Mutating an antibody Fv against universal stress protein G

The target is universal stress protein G from Rhodobacterales: MYNHILIPVDLGAQTDYAQAATVARALLAPKGRLTLLHVIEPIPIYAQSYIVPDFETSTRDAARTAMNDLAQSLGVQNTAIVIGSAGRSIVTWAQENDADCIVIASHTPGLSNIVMGSTATWIVKHSPTALHVLR

The starting antibody Fv is: VH: QVQLKESGPGLVAPSQSLSITCTVSGFSLALHRVHWVRQPPGKGLEWLGMMGARGFLGYNSALKSRLSISKDNSKSQVFLKMNSLQTDDTAMYYCASQEDLDTRVADYWGQGTSVTVSS VL: DIVMTQSPSSLAMSVGQKVTMNCKSSQSLLNIFNDNNYLAWYQQKPGQSPKLLIYFASNRASGVPDRFIGSGSGTDFTLTISSVEAEDLADYFCQQVFKYPYTFGGGTKVEIK

Predicted structure:
């Protein structure tokens, strides 16, 4: 049983996180907390010249709205949004916020998808925290 | 009832090491953070560092080279060690617990232990 | 490191008067994703340990009287005691908890005349 489970989410993807939330609750201690985390990756320098004014504010507001909607649909009360590289930010956040488990949702189980995505691979290599990878 | 109590050496000679023990009750060190703060006589508060529930350590960057924090969950104790003491390390030393992960604040404080660094 | 500046350094007030003290940070303490300001206020009475008064700039901690009012956002914060009482004789410290190291302000000493 875990006292703080982190579910990284991609608010821009069409991933269904219902199974991840169900698995996380099954693994959660009676007084444990569950947190959704989204990482906003910064716009590369070579692309910044194409950004309209207020892009950062609009991107921030859209992420907050999408996270609130997802959290409500999953019944998850704790959420966080950070800026950085996805894998590193997830591992760093888990360490700095006392998470003892990370539950990672997978999108597609086909033969072409036997290789883990770059974010999940980075987390597997670098996380001191327990991992559950759903397929 | 949350309680924290610091226990330290009182008087220490310059260049020696300081060891202070914070003994806690009423909460689990496996679930809650503990902060260390000091206060020189007649001066303000200085944050020294913290011990996360899972062992993550935050340190004051100015003191990082001579400061270490550790804990023993089974004994409900958090330890502060500081090397190479100077007279300006004379202070009241506090441990304090953080009840809520989200607020990041020190909710409960020990009484403090006085440490004097003098020849 | 985020520098926290408090003003005034000291003040003296009569019972029933309004006390206002300020805290300024060298960087914004606002988290733009959850709208919380990571600023706390502590009270330290003579000979005692600090006691938490305010978290998230404006939320009173449990058991803190209504006369203690935290306000402000970003870099500028205020602690107000709406009607000071004799027991409010203390030093008051702000602390940022936005990023490590969690630095304190220099304090404001409140005396009751």
């Amino acid at each position: 049983m875990y006292n703080h489970i982190l579910i990284p989410v991609d608010l821009g993807a069409q991933t269904d996180y219902a199974q991840a939330a169900t698995v996380a609750r099954a693994l959660l201690a009676p007084k444990g907390r569950l947190t959704l985390l989204h990482v906003i990756e910064p716009i590369p320098i070579y692309a910044q010249s194409y950004i309209v004014p207020d892009f950062e504010t609009s991107t921030r507001d859209a992420a907050r709205t999408a996270m609130n909607d997802l959290a409500q649909s999953l019944g998850v009360q704790n959420t966080a949004i950070v800026i950085g590289s996805a894998g590193r930010s997830i591992v760093t956040w888990a360490q700095e916020n006392d998470a003892d488990c990370i539950v990672i949702a997978s999108h597609t189980p086909g033969l072409s998808n036997i290789v883990m995505g770059s974010t999940a691979t980075w987390i597997v290599k670098h996380s001191p925290t327990a991992l559950h990878v759903l397929r | 009832q949350v309680q924290l109590k610091e226990s330290g050496p009182g008087l220490v000679a310059p260049s020696q090491s300081l060891s202070i023990t914070c003994t806690v009750s009423g909460f689990s060190l496996a679930l809650h953070r503990v902060h260390w703060v000091r206060q020189p006589p007649g001066k303000g508060l200085e944050w020294l560092g913290m011990m996360g529930a899972r062992g993550f350590l935050g340190y004051n960057s100015a003191l990082k080279s001579r400061l270490s924090i550790s804990k023993d969950n089974s004994k409900s104790q958090v330890f502060l060690k500081m090397n190479s003491l100077q007279t300006d390390d004379t202070a009241m030393y506090y441990c304090a617990s953080q009840e809520d992960l989200d607020t990041r604040v020190a909710d409960y404080w020990g009484q403090g232990t006085s440490v004097t660094v003098s020849s | 490191d985020i520098v926290m500046t408090q003003s005034p350094s000291s003040l003296a007030m009569s019972v029933g008067q309004k006390v206002t003290m300020n805290c300024k940070s060298s960087q914004s303490l606002l988290n733009i994703f959850n709208d919380n300001n990571y600023l706390a206020w502590y009270q330290q009475k003579p000979g005692q340990s600090p006691k938490l008064l305010i978290y998230f700039a404006s939320n009173r901690a449990s058991g803190v009287p209504d006369r203690f009012i935290g306000s402000g956002s970003g870099t500028d914060f205020t602690l107000t005691i709406s009607s000071v009482e004799a027991e409010d004789l203390a030093d008051y410290f702000c602390q940022q908890v936005f990023k490590y190291p969690y630095t304190f302000g220099g304090g404001t000493k409140v005396e009751i005349k």

The site has an acidic patch around target E96, D98 and D100, which faces the first two heavy-chain loops, while the third reaches target R33 and N97. The first light-chain loop covers target I40 and I81 and their hydrophobic neighbour I83, beside the helical R60 and R64. Numbering runs sequentially along each chain. All structures and effects on binding described here are computed by a predictive model, not measured in a laboratory. Each design is made from, and compared with, the best so far, called the reference.

The first design changes heavy-chain G to D at position 52 and ranks far worse. The glycine only grazes target D98, and with aspartate the complex cannot be modelled confidently. A carboxylate here probably crowds and repels that acid.

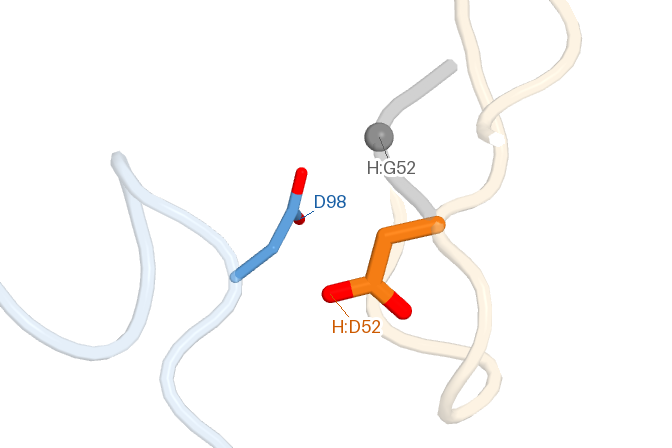
Heavy-chain G to D at position 52 beside target D98, with the old residue gray, the new one orange and the target blue. Dashes in these pictures mark polar contacts in a single prediction; the description keeps to bonds found in a majority of the models.

With heavy-chain F to M at position 56, predicted affinity falls steeply. The ring rests against target Q95 and E96, whereas the methionine design has no dependable placement. A flexible chain may be a poor substitute on this helix surface.

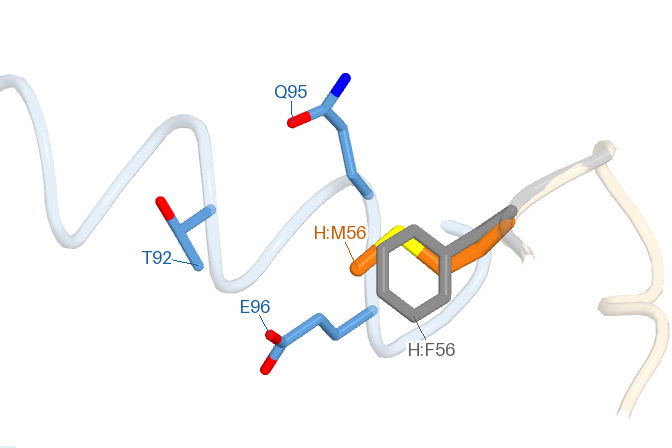
Heavy-chain F to M at position 56, overlaid on the reference pose, with target T92, Q95 and E96.

Light-chain F to V at position 33 scores far below the reference. The phenylalanine lies across target I40, R60, I81 and I83. Valine is presumably too short to cover that patch, and no convincing complex emerges.

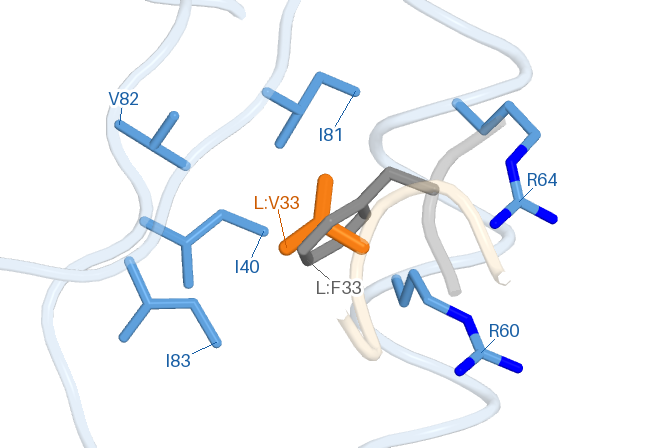
Light-chain F to V at position 33 with target I40, R60, I81 and I83.

Light-chain F to W at position 33 ranks worse. Tryptophan keeps all of the phenylalanine's partners and adds target R64, so lost contacts do not explain the result. Perhaps the larger ring fits less comfortably.

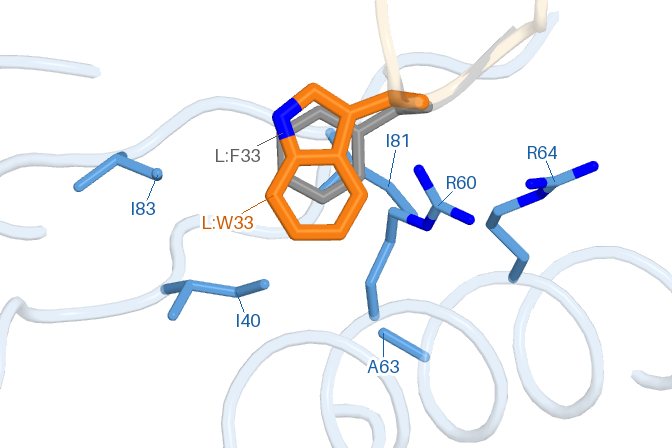
Light-chain F to W at position 33 with target I40, R60, R64, I81 and I83.

Changing heavy-chain D to S at position 102 is expected to hurt badly. The aspartate forms a salt bridge with target R33, which a short, neutral serine cannot reproduce. The antibody's position becomes uncertain, suggesting that this charge pair is an anchor.

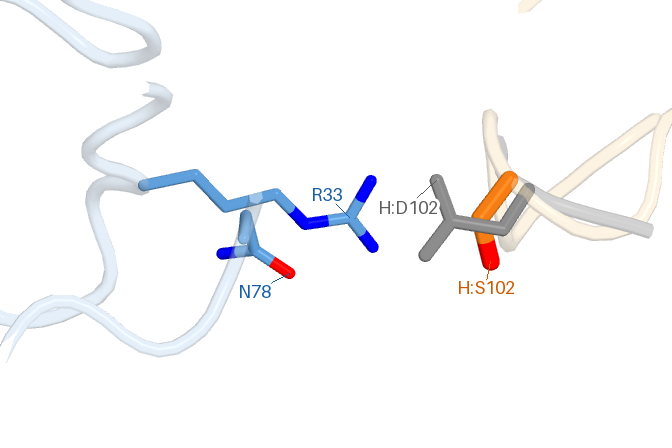
Heavy-chain D to S at position 102 near target R33 and N78.

The design with heavy-chain A to N at position 53 is far inferior by the score. Alanine sits against target D98 and hydrogen bonds to it through its backbone. Asparagine yields no reliable arrangement, possibly because so close an approach leaves little room.

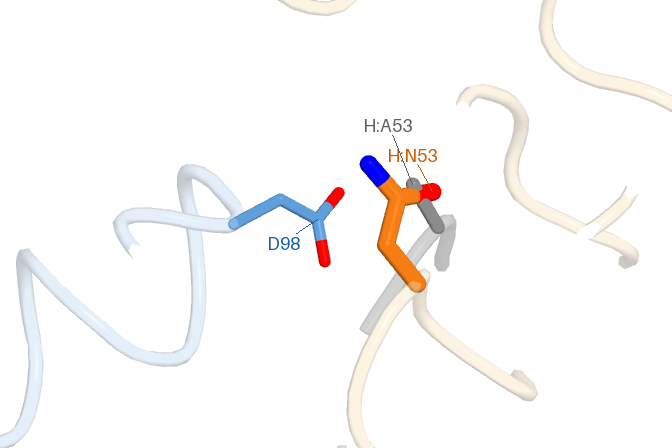
Heavy-chain A to N at position 53 beside target D98.

The next design combines heavy-chain L to N at position 31, heavy-chain L to W at position 101 and light-chain F to M at position 33, and it ranks far worse. In the reference, these residues touch target N3, target R33 and N97, and the isoleucine patch, respectively. The new contacts cannot be trusted, and no single mutation can be blamed.

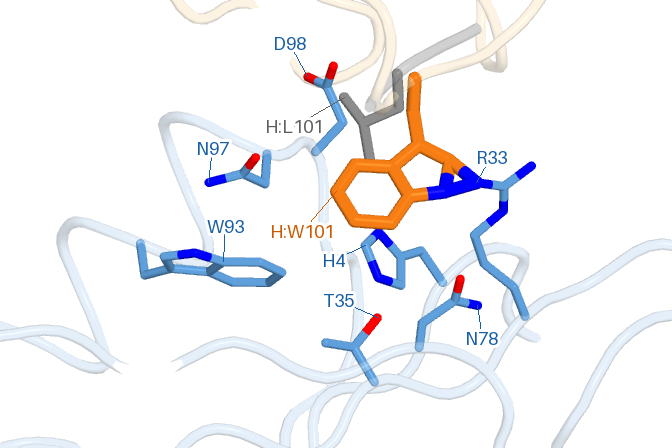
Heavy-chain L to W at position 101 with target H4, R33, W93 and N97.

With heavy-chain G to R at position 58, predicted affinity rises. Glycine makes no lasting contact, while arginine reaches target E96 and forms a salt bridge. That added pairing with the acidic patch likely accounts for the gain, and this design becomes the reference.

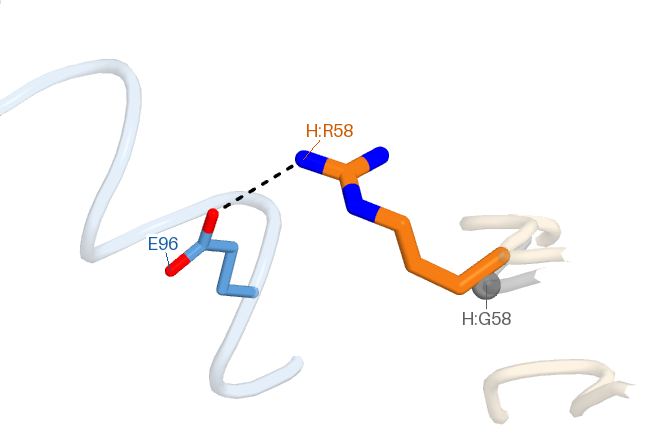
Heavy-chain G to R at position 58 beside target E96.

Heavy-chain F to L at position 56 scores about level with the new reference and is not kept. Leucine still touches target E96 but gives up Q95. Elsewhere, heavy-chain A53 loses its backbone hydrogen bond to target D98, while light-chain Y100 gains a hydrogen bond to target E96, so the changes may offset each other. Leucine's branched shape may suit the spot better than methionine did, although heavy-chain R58 is now present and could also cushion the change.

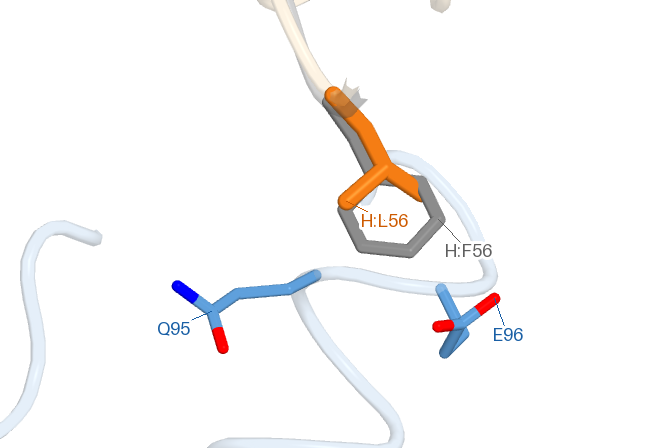
Heavy-chain F to L at position 56 with target Q95 and E96.

Heavy-chain R to Q at position 33 ranks better. The arginine hydrogen bonds to the backbone of target E96 and forms a salt bridge with target D98. Glutamine preserves the first bond, and both hydrogen bonds to D98 and nestles against it, while light-chain Y100 settles against target E96. A compact amide apparently fits well enough to outweigh the lost charge. The mutation joins heavy-chain R58 in the reference.

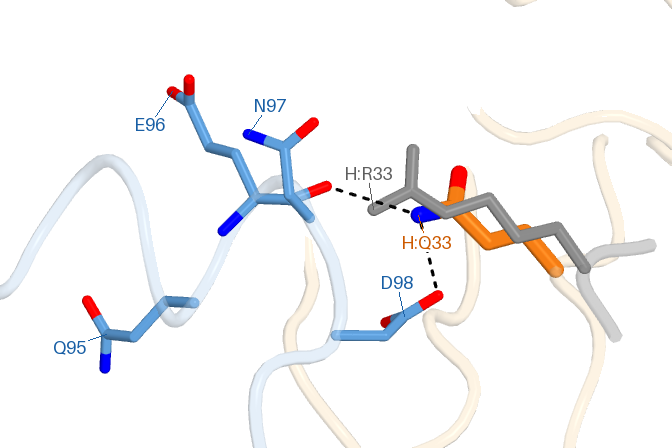
Heavy-chain R to Q at position 33 with target Q95, E96, N97 and D98.

Together, heavy-chain A to H at position 53, light-chain D to F at position 35 and light-chain Y to M at position 100 score far below the reference. They put bulk beside target D98, remove a salt bridge to target R64 and replace the ring against target E96. Any of these could contribute, and the resulting complex is too uncertain to interpret.

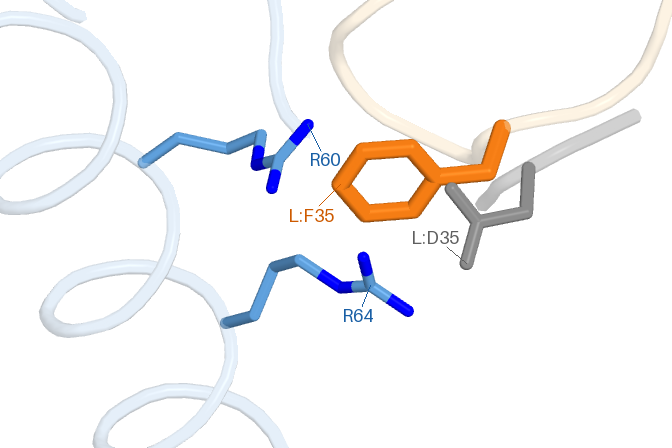
Light-chain D to F at position 35, overlaid on the reference pose, with target R60 and R64.

Three heavy-chain mutations, F to Y at position 56, R to K at position 58 and A to L at position 106, leave predicted affinity about unchanged. Tyrosine keeps the ring's contacts with target Q95 and E96, lysine only brushes E96 where arginine made a salt bridge, and position 106 has no persistent contact either way. Gains and losses could be cancelling, and the reference stands.

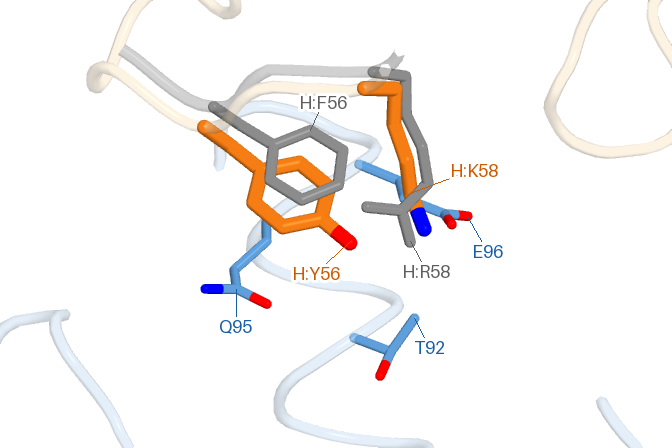
Heavy-chain F to Y at position 56 and R to K at position 58 with target T92, Q95 and E96.

A design with heavy-chain L to T at position 57, D to S at position 100 and L to I at position 101 is superior by the score. Positions 57 and 100 do not steadily engage the target before or after, and isoleucine meets target R33 and N97 as leucine did. The contacts therefore leave the gain unexplained, though shedding a negative charge near an acidic surface might help. All three mutations are carried forward.

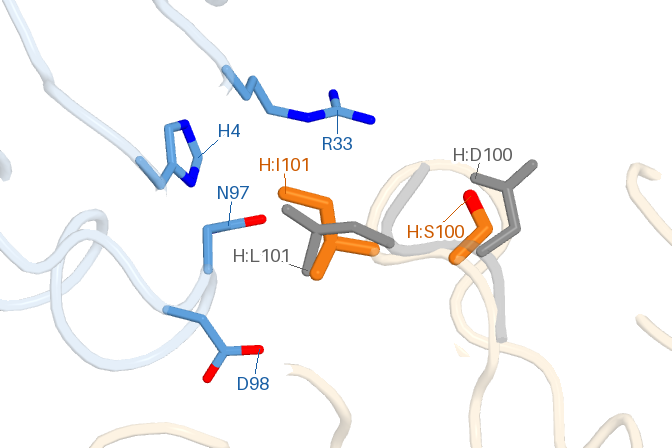
Heavy-chain L to I at position 101 and D to S at position 100 with target H4, R33, N97 and D98.

Heavy-chain Q to R at position 33, a return to the starting residue, ranks worse. Arginine recovers its salt bridge with target D98 and keeps the bond to the backbone of target E96. However, light-chain F33 loses a backbone hydrogen bond that it makes to target R64 in the current reference. The longer side chain may shift how the whole Fv sits.

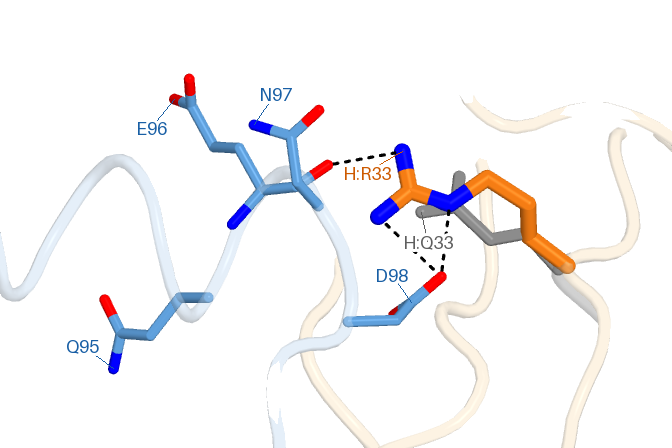
Heavy-chain Q to R at position 33 with target Q95, E96, N97 and D98.

Combining heavy-chain Q to Y at position 33, heavy-chain F to N at position 56 and light-chain I to W at position 32 is expected to hurt greatly. This replaces the amide bonded to target E96 and D98, the ring on target Q95 and E96, and an isoleucine that touches target R60 and bonds to R64 through its backbone. No clear binding geometry remains, and the individual effects cannot be separated.

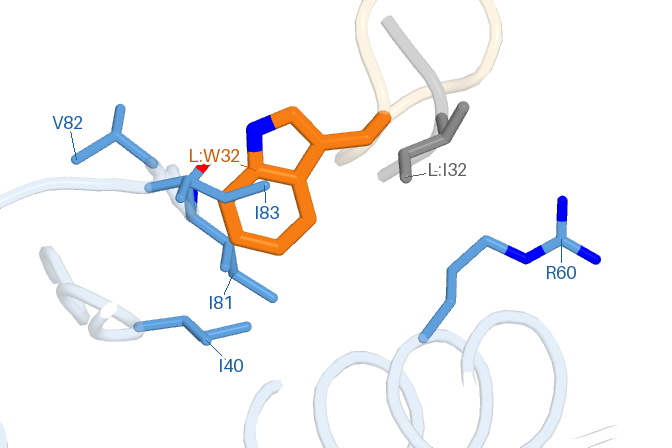
Light-chain I to W at position 32, overlaid on the reference pose, with target I40, R60, I81 and I83.

With heavy-chain F to K at position 56, predicted affinity falls sharply. The ring lying on target Q95 and E96 is gone, and the lysine design finds no well-defined placement. Despite the acid nearby, this position seems to need nonpolar packing more than positive charge.

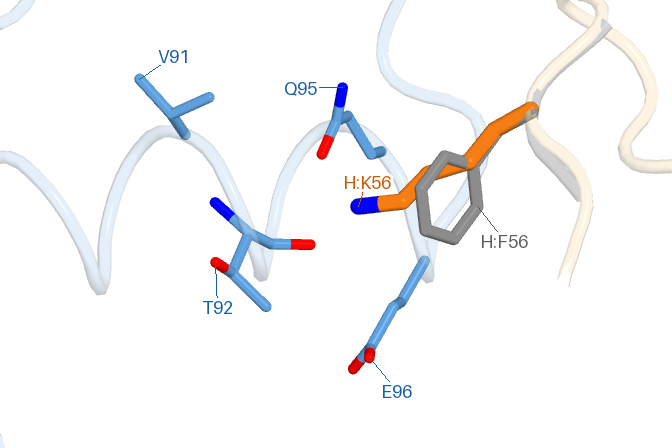
Heavy-chain F to K at position 56, overlaid on the reference pose, with target V91, T92, Q95 and E96.

Heavy-chain A to K at position 53 ranks far worse. Lysine retains both the backbone hydrogen bond and the contact with target D98, but heavy-chain L31 comes away from target N3 and heavy-chain R54 no longer rests on D98. As with asparagine, extra bulk is the likely problem, here apparently displacing neighbours.

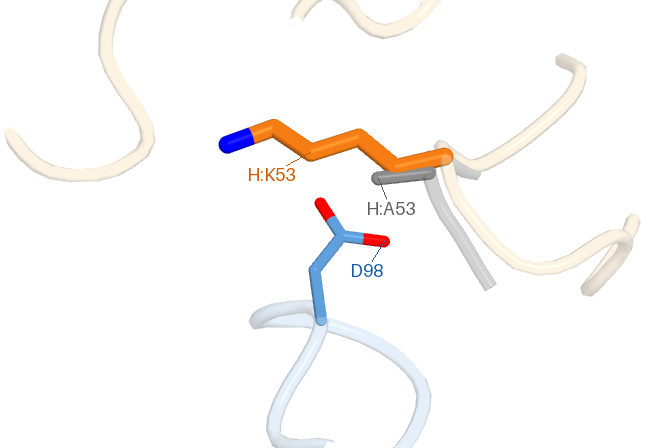
Heavy-chain A to K at position 53 beside target D98.

The best design overall ranks far better than the start. Its mutations are all in the heavy chain: R to Q at position 33, L to T at position 57, G to R at position 58, D to S at position 100 and L to I at position 101.

Its sequence is: VH: QVQLKESGPGLVAPSQSLSITCTVSGFSLALHQVHWVRQPPGKGLEWLGMMGARGFTRYNSALKSRLSISKDNSKSQVFLKMNSLQTDDTAMYYCASQESIDTRVADYWGQGTSVTVSS VL: DIVMTQSPSSLAMSVGQKVTMNCKSSQSLLNIFNDNNYLAWYQQKPGQSPKLLIYFASNRASGVPDRFIGSGSGTDFTLTISSVEAEDLADYFCQQVFKYPYTFGGGTKVEIK

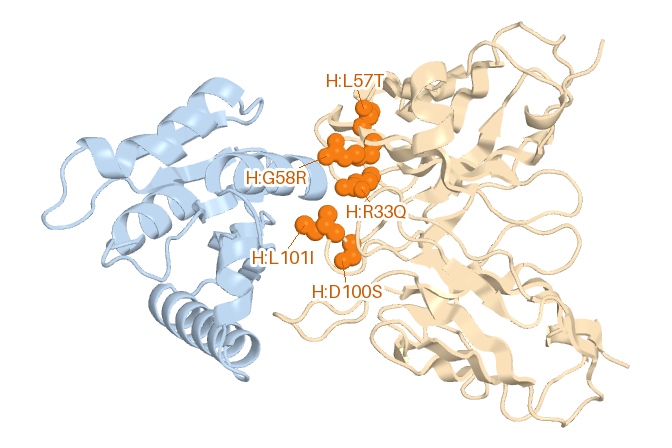
The whole final complex, with the target pale blue, the antibody pale orange and side chains that differ from the start as orange spheres.

At the target's acidic patch, the predictions favor close fit with selectively placed charge. That means heavy-chain R58 pairing with target E96, heavy-chain Q33 hydrogen bonding to target D98 and the E96 backbone, and small residues at heavy-chain positions 52 and 53. Heavy-chain position 56 suits phenylalanine, with leucine or tyrosine tolerated in the settings tried. At target R33, they favor an acid at heavy-chain position 102 beside an aliphatic residue at 101. The isoleucine patch is best covered by light-chain F33, flanked by light-chain I32 on target R60 and light-chain D35 paired with target R64, though neither flanking residue is tested alone.

The predictions disfavor added bulk or negative charge at heavy-chain positions 52 and 53, methionine or lysine at heavy-chain position 56, loss of the salt bridge to target R33, and valine or tryptophan at light-chain position 33. Even on this acidic surface, a positive side chain is expected to help only where it reaches its partner without disturbing the surrounding fit.